The surface that this nanobody covered on its target, a DUF59 domain-containing protein, was mostly helical. It offered a tyrosine ring and several positively charged lysines, with a proline-bearing loop alongside. Every structure and binding effect described here was predicted by computation, and none was measured.

Target sequence: MLTCNYPPEALKNKIFEEISNIRDPESGQTLREKKLIDYIHINDENVAVVFGPPNKFSLKSTCVYIGKKIKQIIIKVCPGKKIKVTIRHHKYEDEINNIISKS

Starting nanobody: QVQLVESGGGLVQAGGSLRLSCAASGSISDILLMGWYRQAPGKQRELVAAILVGEGIVYADSVKGRFTLSRDNAKNTVYLQMNSLKPEDTAVYYCNVDDLVEYWGQGTQVTVSS

Structure prediction before any mutation:
Amino acid sequence: MLTCNYPPEALKNKIFEEISNIRDPESGQTLREKKLIDYIHINDENVAVVFGPPNKFSLKSTCVYIGKKIKQIIIKVCPGKKIKVTIRHHKYEDEINNIISKS
Amino acid sequence: QVQLVESGGGLVQAGGSLRLSCAASGSISDILLMGWYRQAPGKQRELVAAILVGEGIVYADSVKGRFTLSRDNAKNTVYLQMNSLKPEDTAVYYCNVDDLVEYWGQGTQVTVSS
């Protein structure tokens, strides 16, 4: 079983740096440039990330891509945590979140 | 691991057509994005068209209506049908697969003469 090698504050910083470089495929801009990461919460068992859509007209598939990319990055950085990635402020956020939550 | 084999580039007159293909070895089910980027001399590499996880397809505005991206899941291959080609489409076209890491093809030259 792989274990997480980061202390909590370092883990948060590493996750933020990595996911901030994800690019919106529709515009080519990063999550950092568009300030799309709302917050990251980490405890002993869990990592939770909340993000917003690149714009109010972003495709559901774009939002699913971003959410799943965030999830894969967290798995790589800190294997063994339970991961919840959530989009807010999208017309179809419930459907998108359901798809992201599936592996 | 994913390995990419590109084909289909070349020289064509404006208004003509080309079809690019990119065959991927490995599991497509783990792929978050598969598609095509292009880079003209002196310019940054830009997205042309991509299939996203969740089955959406995105196109650059400059190619919408002229280019069509499709996938053959049985062959793990994506195709870019390029119609109504313009000199501005001249570039090296790169197949791109985004998994845990990004994979890039070697690139195929597309040259559109006026």

Residues were numbered sequentially along each chain, without an antibody numbering scheme. In the starting model, the binder's CDR1 loop laid Leu32 and Leu33 against the target's Tyr65. In CDR2, Leu52 met the target's Pro25 and Ser61, and Val53 met its Lys68. Framework Leu47 also touched Pro25, while CDR3 reached the helix through Asp98 and Leu100. Each variant carried replacements in the binder and was compared with the running best, initially this starting design.

The Leu32Trp variant seemed, in the prediction, to bind less strongly than the running best. Leu32 had nestled among the target's Tyr65, Lys68, Lys69 and Gln72, whereas with tryptophan no reliable placement of the binder emerged. The double ring was probably too bulky for that space, and leucine stayed.

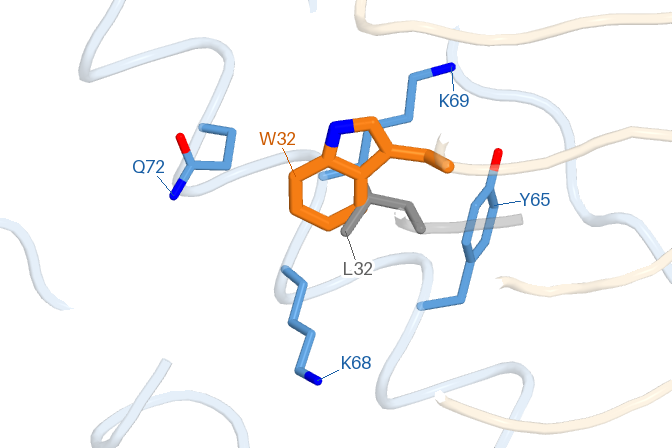
Leu32Trp beside the target's Tyr65, Lys68, Lys69 and Gln72, with the old side chain gray, the new one orange and target residues blue. In every panel, a dashed line is a polar contact in that particular model; the text counts only contacts that most of the models share.

The takeaway for Leu100Gly with Val101Thr was that predicted binding improved greatly. Leu100 had rested on the target's Gln72, and Val101 had lacked a steady partner. Now the Gly100 backbone and Thr101 both hydrogen-bonded to the target's Lys76, although Leu32 lost touch with Gln72. Offering oxygen atoms to a lysine plausibly suited this end of the helix, but neither replacement could be credited alone. Both were carried forward.

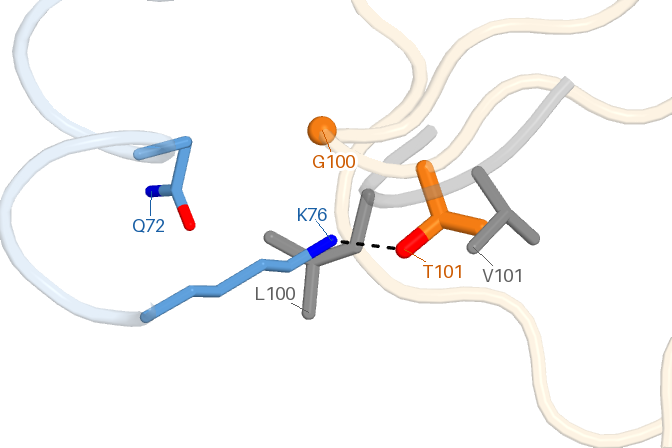
Leu100Gly and Val101Thr in CDR3, with the target's Gln72 and Lys76.

Upon Leu33Met and Asp98Trp, the complex was predicted to form far less readily. Leu33 had leaned on the target's Tyr65, while Asp98 had hydrogen-bonded to that tyrosine and formed a salt bridge with Lys69. The variant had no trustworthy pose and was dropped. Losing the negative charge was a likely cause, though methionine may have contributed.

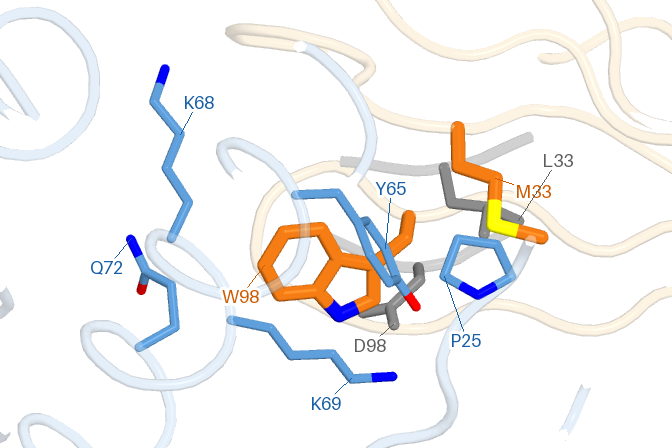
Leu33Met and Asp98Trp near the target's Pro25, Tyr65, Lys68, Lys69 and Gln72.

The Leu33Lys variant appeared to bind the modelled target more strongly than the running best. Lysine lay against the target's Tyr65 as leucine had, which its long hydrocarbon stem allows, and a salt bridge between the binder's Glu102 and the target's Lys69 disappeared. These contacts did not explain the gain. Lys33 joined the running best.

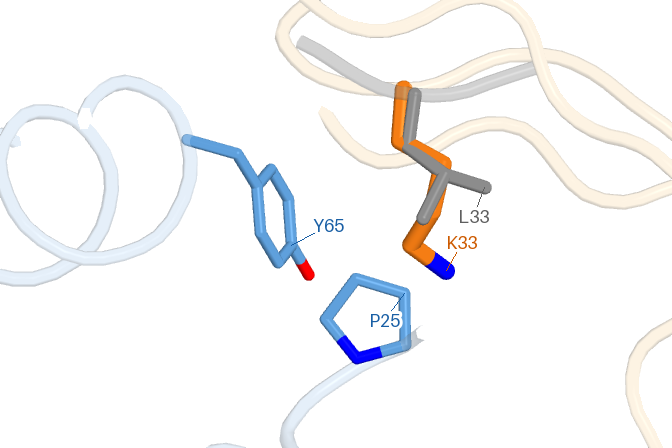
Leu33Lys shown with the target's Pro25 and Tyr65.

For Asp98Asn, the lesson was that computed binding deteriorated sharply. Aspartate's links to the target's Tyr65 and Lys69 gave way to an uncertain pose. Asparagine is nearly the same size and can still form hydrogen bonds, but it is neutral, so the charge facing Lys69 probably mattered most. Asp98 was retained.

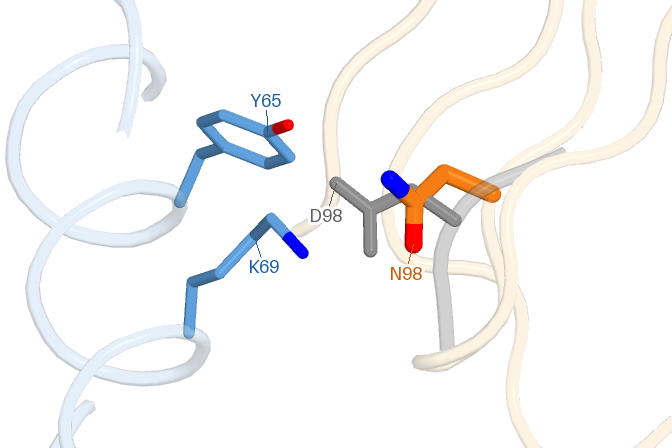
Asp98Asn facing the target's Tyr65 and Lys69.

With Lys33Val and Gly100Asn, the modelled complex formed much less readily. Lys33 had covered part of the target's Tyr65, and Gly100 had only grazed Lys69, Gln72, Ile73 and Lys76. The variant could not be placed with confidence. Valine may have been too short, or the loop may have needed glycine's flexibility, and both replacements were discarded.

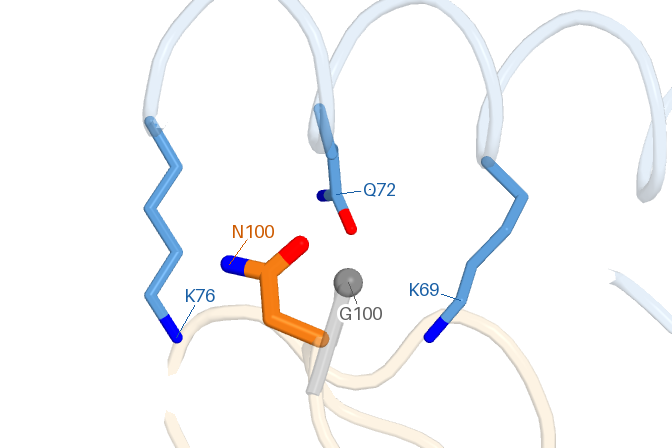
Gly100Asn next to the target's Lys69, Gln72 and Lys76.

Leu32Asp with Leu52Met seemed, by prediction, to bind far less strongly than the running best. Leu32 had pressed against the target's Tyr65, Lys68 and Lys69, and Leu52 against Pro25, Ser61, Thr62 and Tyr65. No dependable arrangement remained, and both leucines stayed. An acid near lysines can look attractive, but position 32 may have needed nonpolar contact with their stems, and methionine may also have fitted poorly.

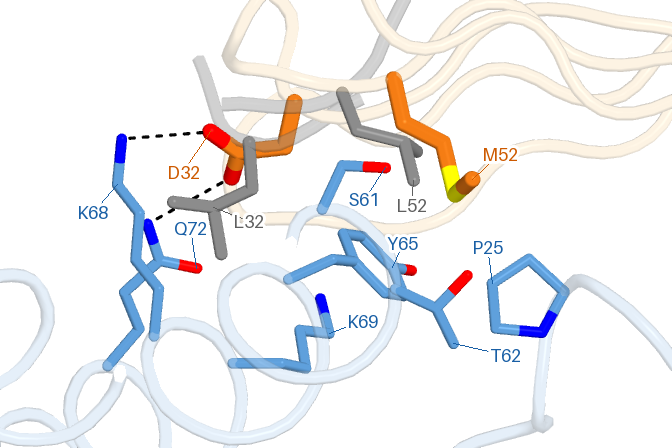
Leu32Asp and Leu52Met amid the target's Pro25, Ser61, Thr62, Tyr65, Lys68, Lys69 and Gln72.

The takeaway for Val58Ile with Glu102Asp was that predicted binding improved. In CDR2, Val58 had touched the target's Glu26, whereas isoleucine settled on Pro25, a more natural nonpolar partner. In CDR3, Glu102 had hardly reached the target's Lys69, but the shorter aspartate formed a salt bridge with it. Either could have supplied the gain, and both entered the running best.

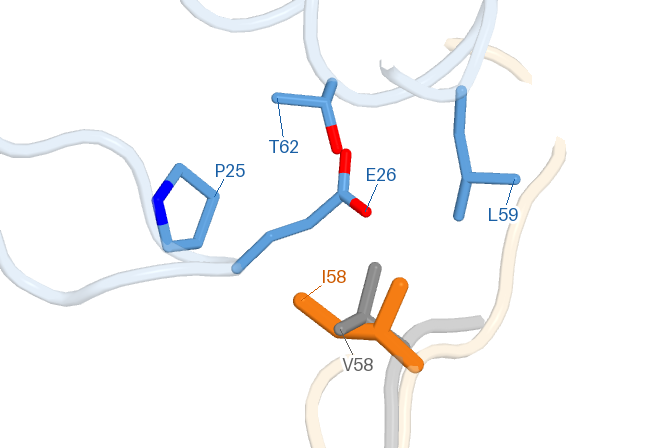
Val58Ile beside the target's Pro25, Glu26, Leu59 and Thr62.

Upon Lys33Leu and Gly56Ser, the complex was expected to form less readily. Leucine kept the contact with the target's Tyr65 and added Pro25, and serine turned a faint touch on the target's Ser61 into a hydrogen bond. The added contacts did not account for the decline, which agreed with the earlier preference for Lys33, though serine could have shared the blame. Neither was kept.

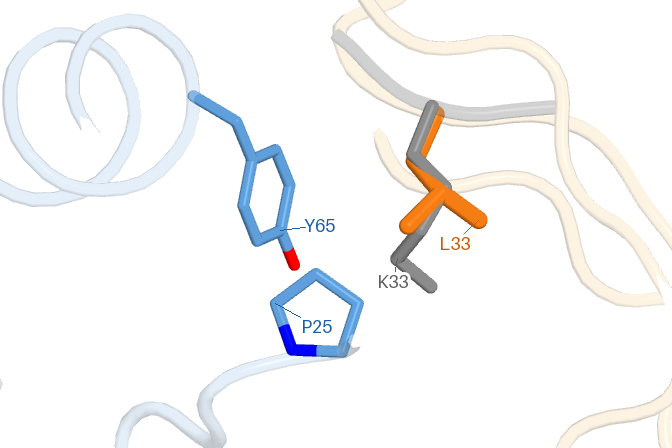
Lys33Leu with the target's Pro25 and Tyr65.

The Leu52Ser variant looked much weaker than the running best in predicted binding. Leucine had spanned the target's Pro25, Ser61, Thr62 and Tyr65, and serine left the binder without a convincing pose. A small polar side chain presumably could not fill the space between loop and helix, so Leu52 remained.

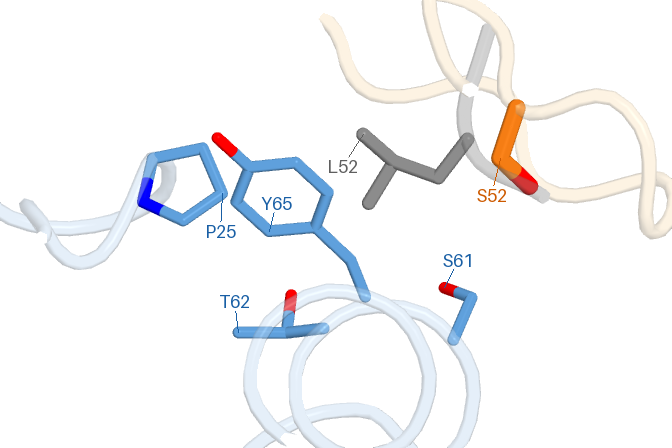
Leu52Ser laid onto the earlier design's pose, with the target's Pro25, Ser61, Thr62 and Tyr65.

For Lys33Tyr with Asp98Trp, the upshot was that computed binding deteriorated steeply. Both original residues had contacted the target's Tyr65, and Asp98 had also paired with Lys69. With two aromatics in their place, the pose became unreliable and the variant was set aside. This fitted a need for the acid at 98, while saying little about tyrosine at 33 by itself.

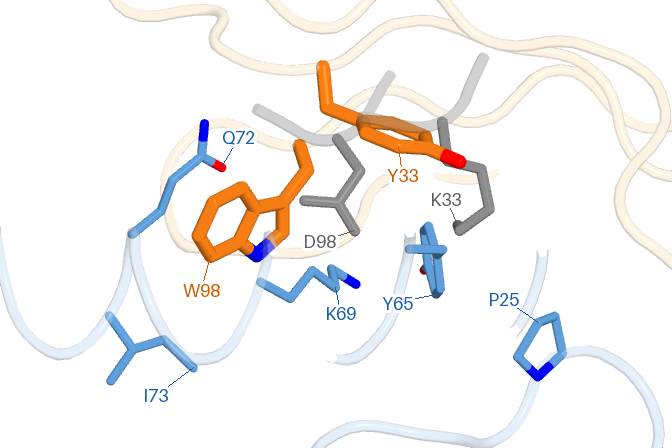
Lys33Tyr and Asp98Trp near the target's Pro25, Tyr65, Lys69, Gln72 and Ile73.

Upon Val53Ala and Gly56Pro, the complex formed less readily in the prediction. Valine had sat against the target's Tyr65 and Lys68, but alanine held no steady contact. Proline traded glycine's light touch on the target's Ser61 for packing against Leu59, and the binder's Glu55 gained a backbone hydrogen bond to Ser61. These additions apparently did not offset the lost packing or a stiffened loop, and the running best stood.

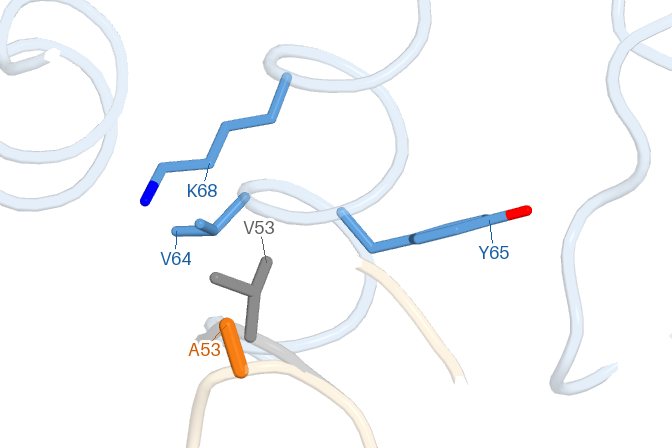
Val53Ala opposite the target's Val64, Tyr65 and Lys68.

It seemed that Leu32Ile with Glu55Asp bound about as strongly as the running best, going by the prediction. Isoleucine preserved leucine's contacts with the target's Tyr65, Lys68 and Lys69, and neither acid at 55 engaged the target steadily. Similar size and chemistry evidently sufficed at 32, but with no advantage the pair was not adopted.

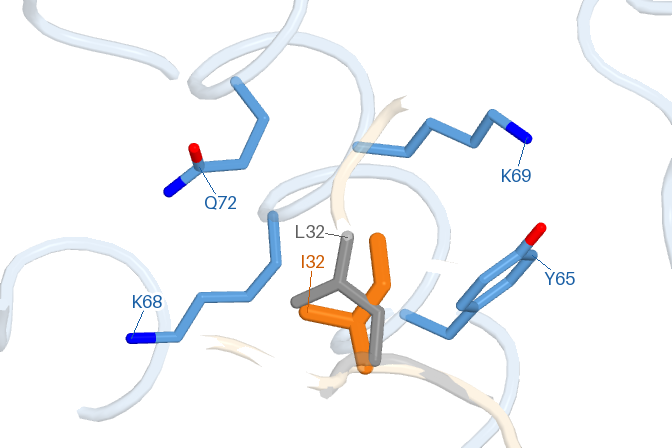
Leu32Ile among the target's Tyr65, Lys68, Lys69 and Gln72.

The takeaway for Val53Ala with Glu55Phe was that predicted binding held steady. Alanine gave up the target's Tyr65 and Lys68 and touched Val64. Where glutamate had found no lasting partner, phenylalanine spread over the target's Lys60, Ser61 and Val64, and the binder's Gly100 regained its backbone hydrogen bond to Lys76. The new contacts may have compensated for the smaller residue at 53. The running best was unchanged.

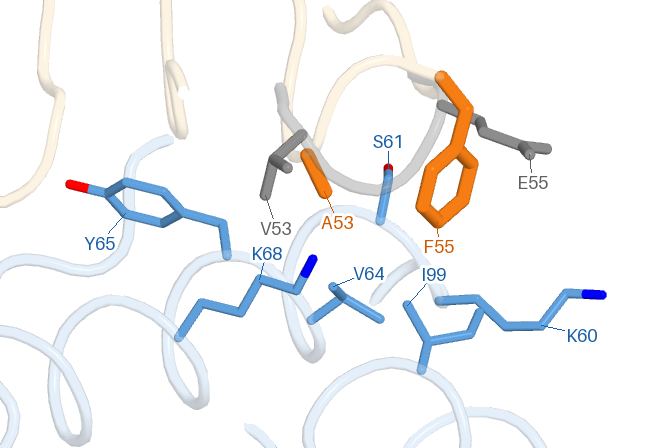
Val53Ala and Glu55Phe with the target's Lys60, Ser61, Val64, Tyr65, Lys68 and Ile99.

With Leu32Pro and Leu52Phe, the complex was computed to form far less readily. The two leucines had both packed against the target's Tyr65, and without them no credible pose emerged. Proline may have distorted CDR1, or phenylalanine may have crowded the space beside the target's Pro25. Both were rejected.

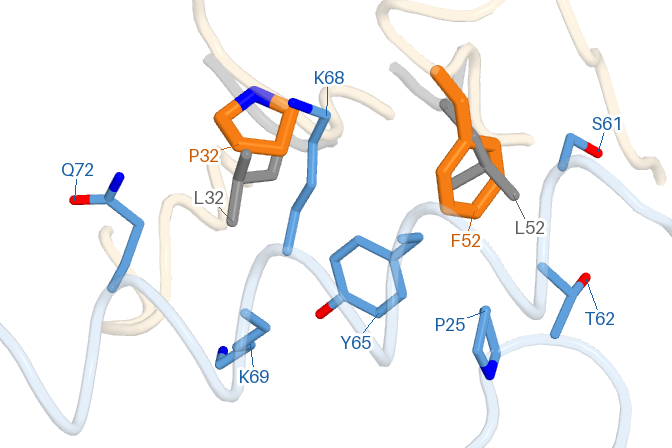
Leu32Pro and Leu52Phe laid onto the earlier design's pose, with the target's Pro25, Ser61, Thr62, Tyr65, Lys68, Lys69 and Gln72.

The Val53Trp variant appeared to bind far less strongly than the running best in the model. Tryptophan kept valine's contact with the target's Lys68 and reached its Val64 and Ile99, but lost Tyr65. The large ring may have disturbed the close fit around that tyrosine, and valine stayed.

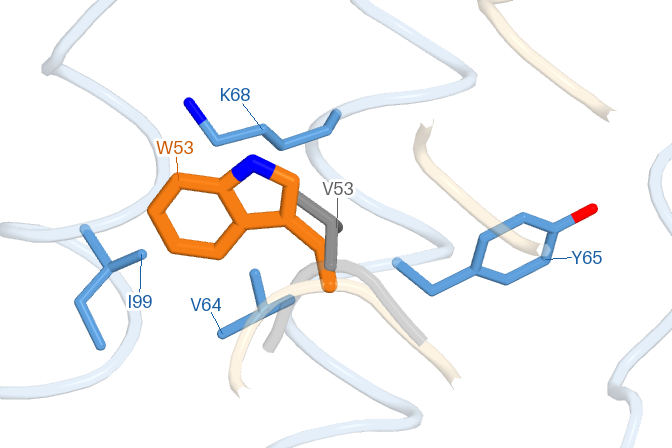
Val53Trp against the target's Val64, Tyr65, Lys68 and Ile99.

The best design overall carried Leu33Lys, Val58Ile, Leu100Gly, Val101Thr and Glu102Asp. It was predicted to bind far better than the starting nanobody, with a confidently modelled interface.

Final nanobody: QVQLVESGGGLVQAGGSLRLSCAASGSISDILKMGWYRQAPGKQRELVAAILVGEGIIYADSVKGRFTLSRDNAKNTVYLQMNSLKPEDTAVYYCNVDDGTDYWGQGTQVTVSS

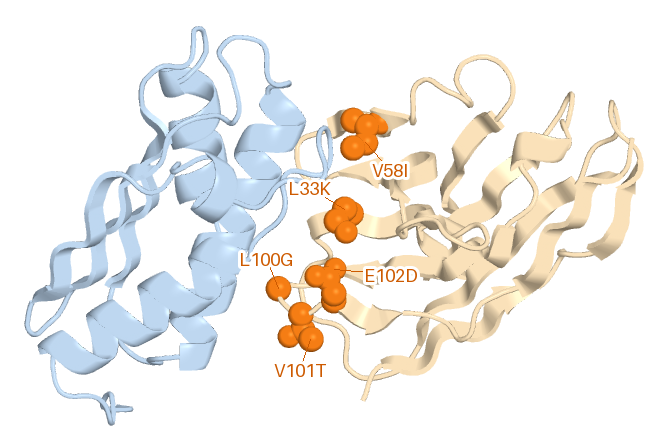
The whole final complex, with the target pale blue, the binder pale orange and side chains that differ from the start as orange spheres.

For this target, the predictions favored a snug, largely aliphatic cover around its Tyr65 and Pro25. On the binder, that meant leucine or isoleucine at 32, leucine at 52, valine at 53 and lysine at 33, with Leu47 and Ile58 on the proline. They also favored oxygen-bearing partners for the target's lysines: above all Asp98, joined by Asp102 at Lys69, and Thr101, next to Gly100, at Lys76. The changes at 58, 100, 101 and 102 were supported only in pairs.

The predictions argued against removing the charge at 98, shrinking Leu52 to serine, or putting tryptophan at 32 or 53. An aromatic ring was tolerated at 55, alongside Ala53, but extra contacts alone were no assurance of stronger predicted binding.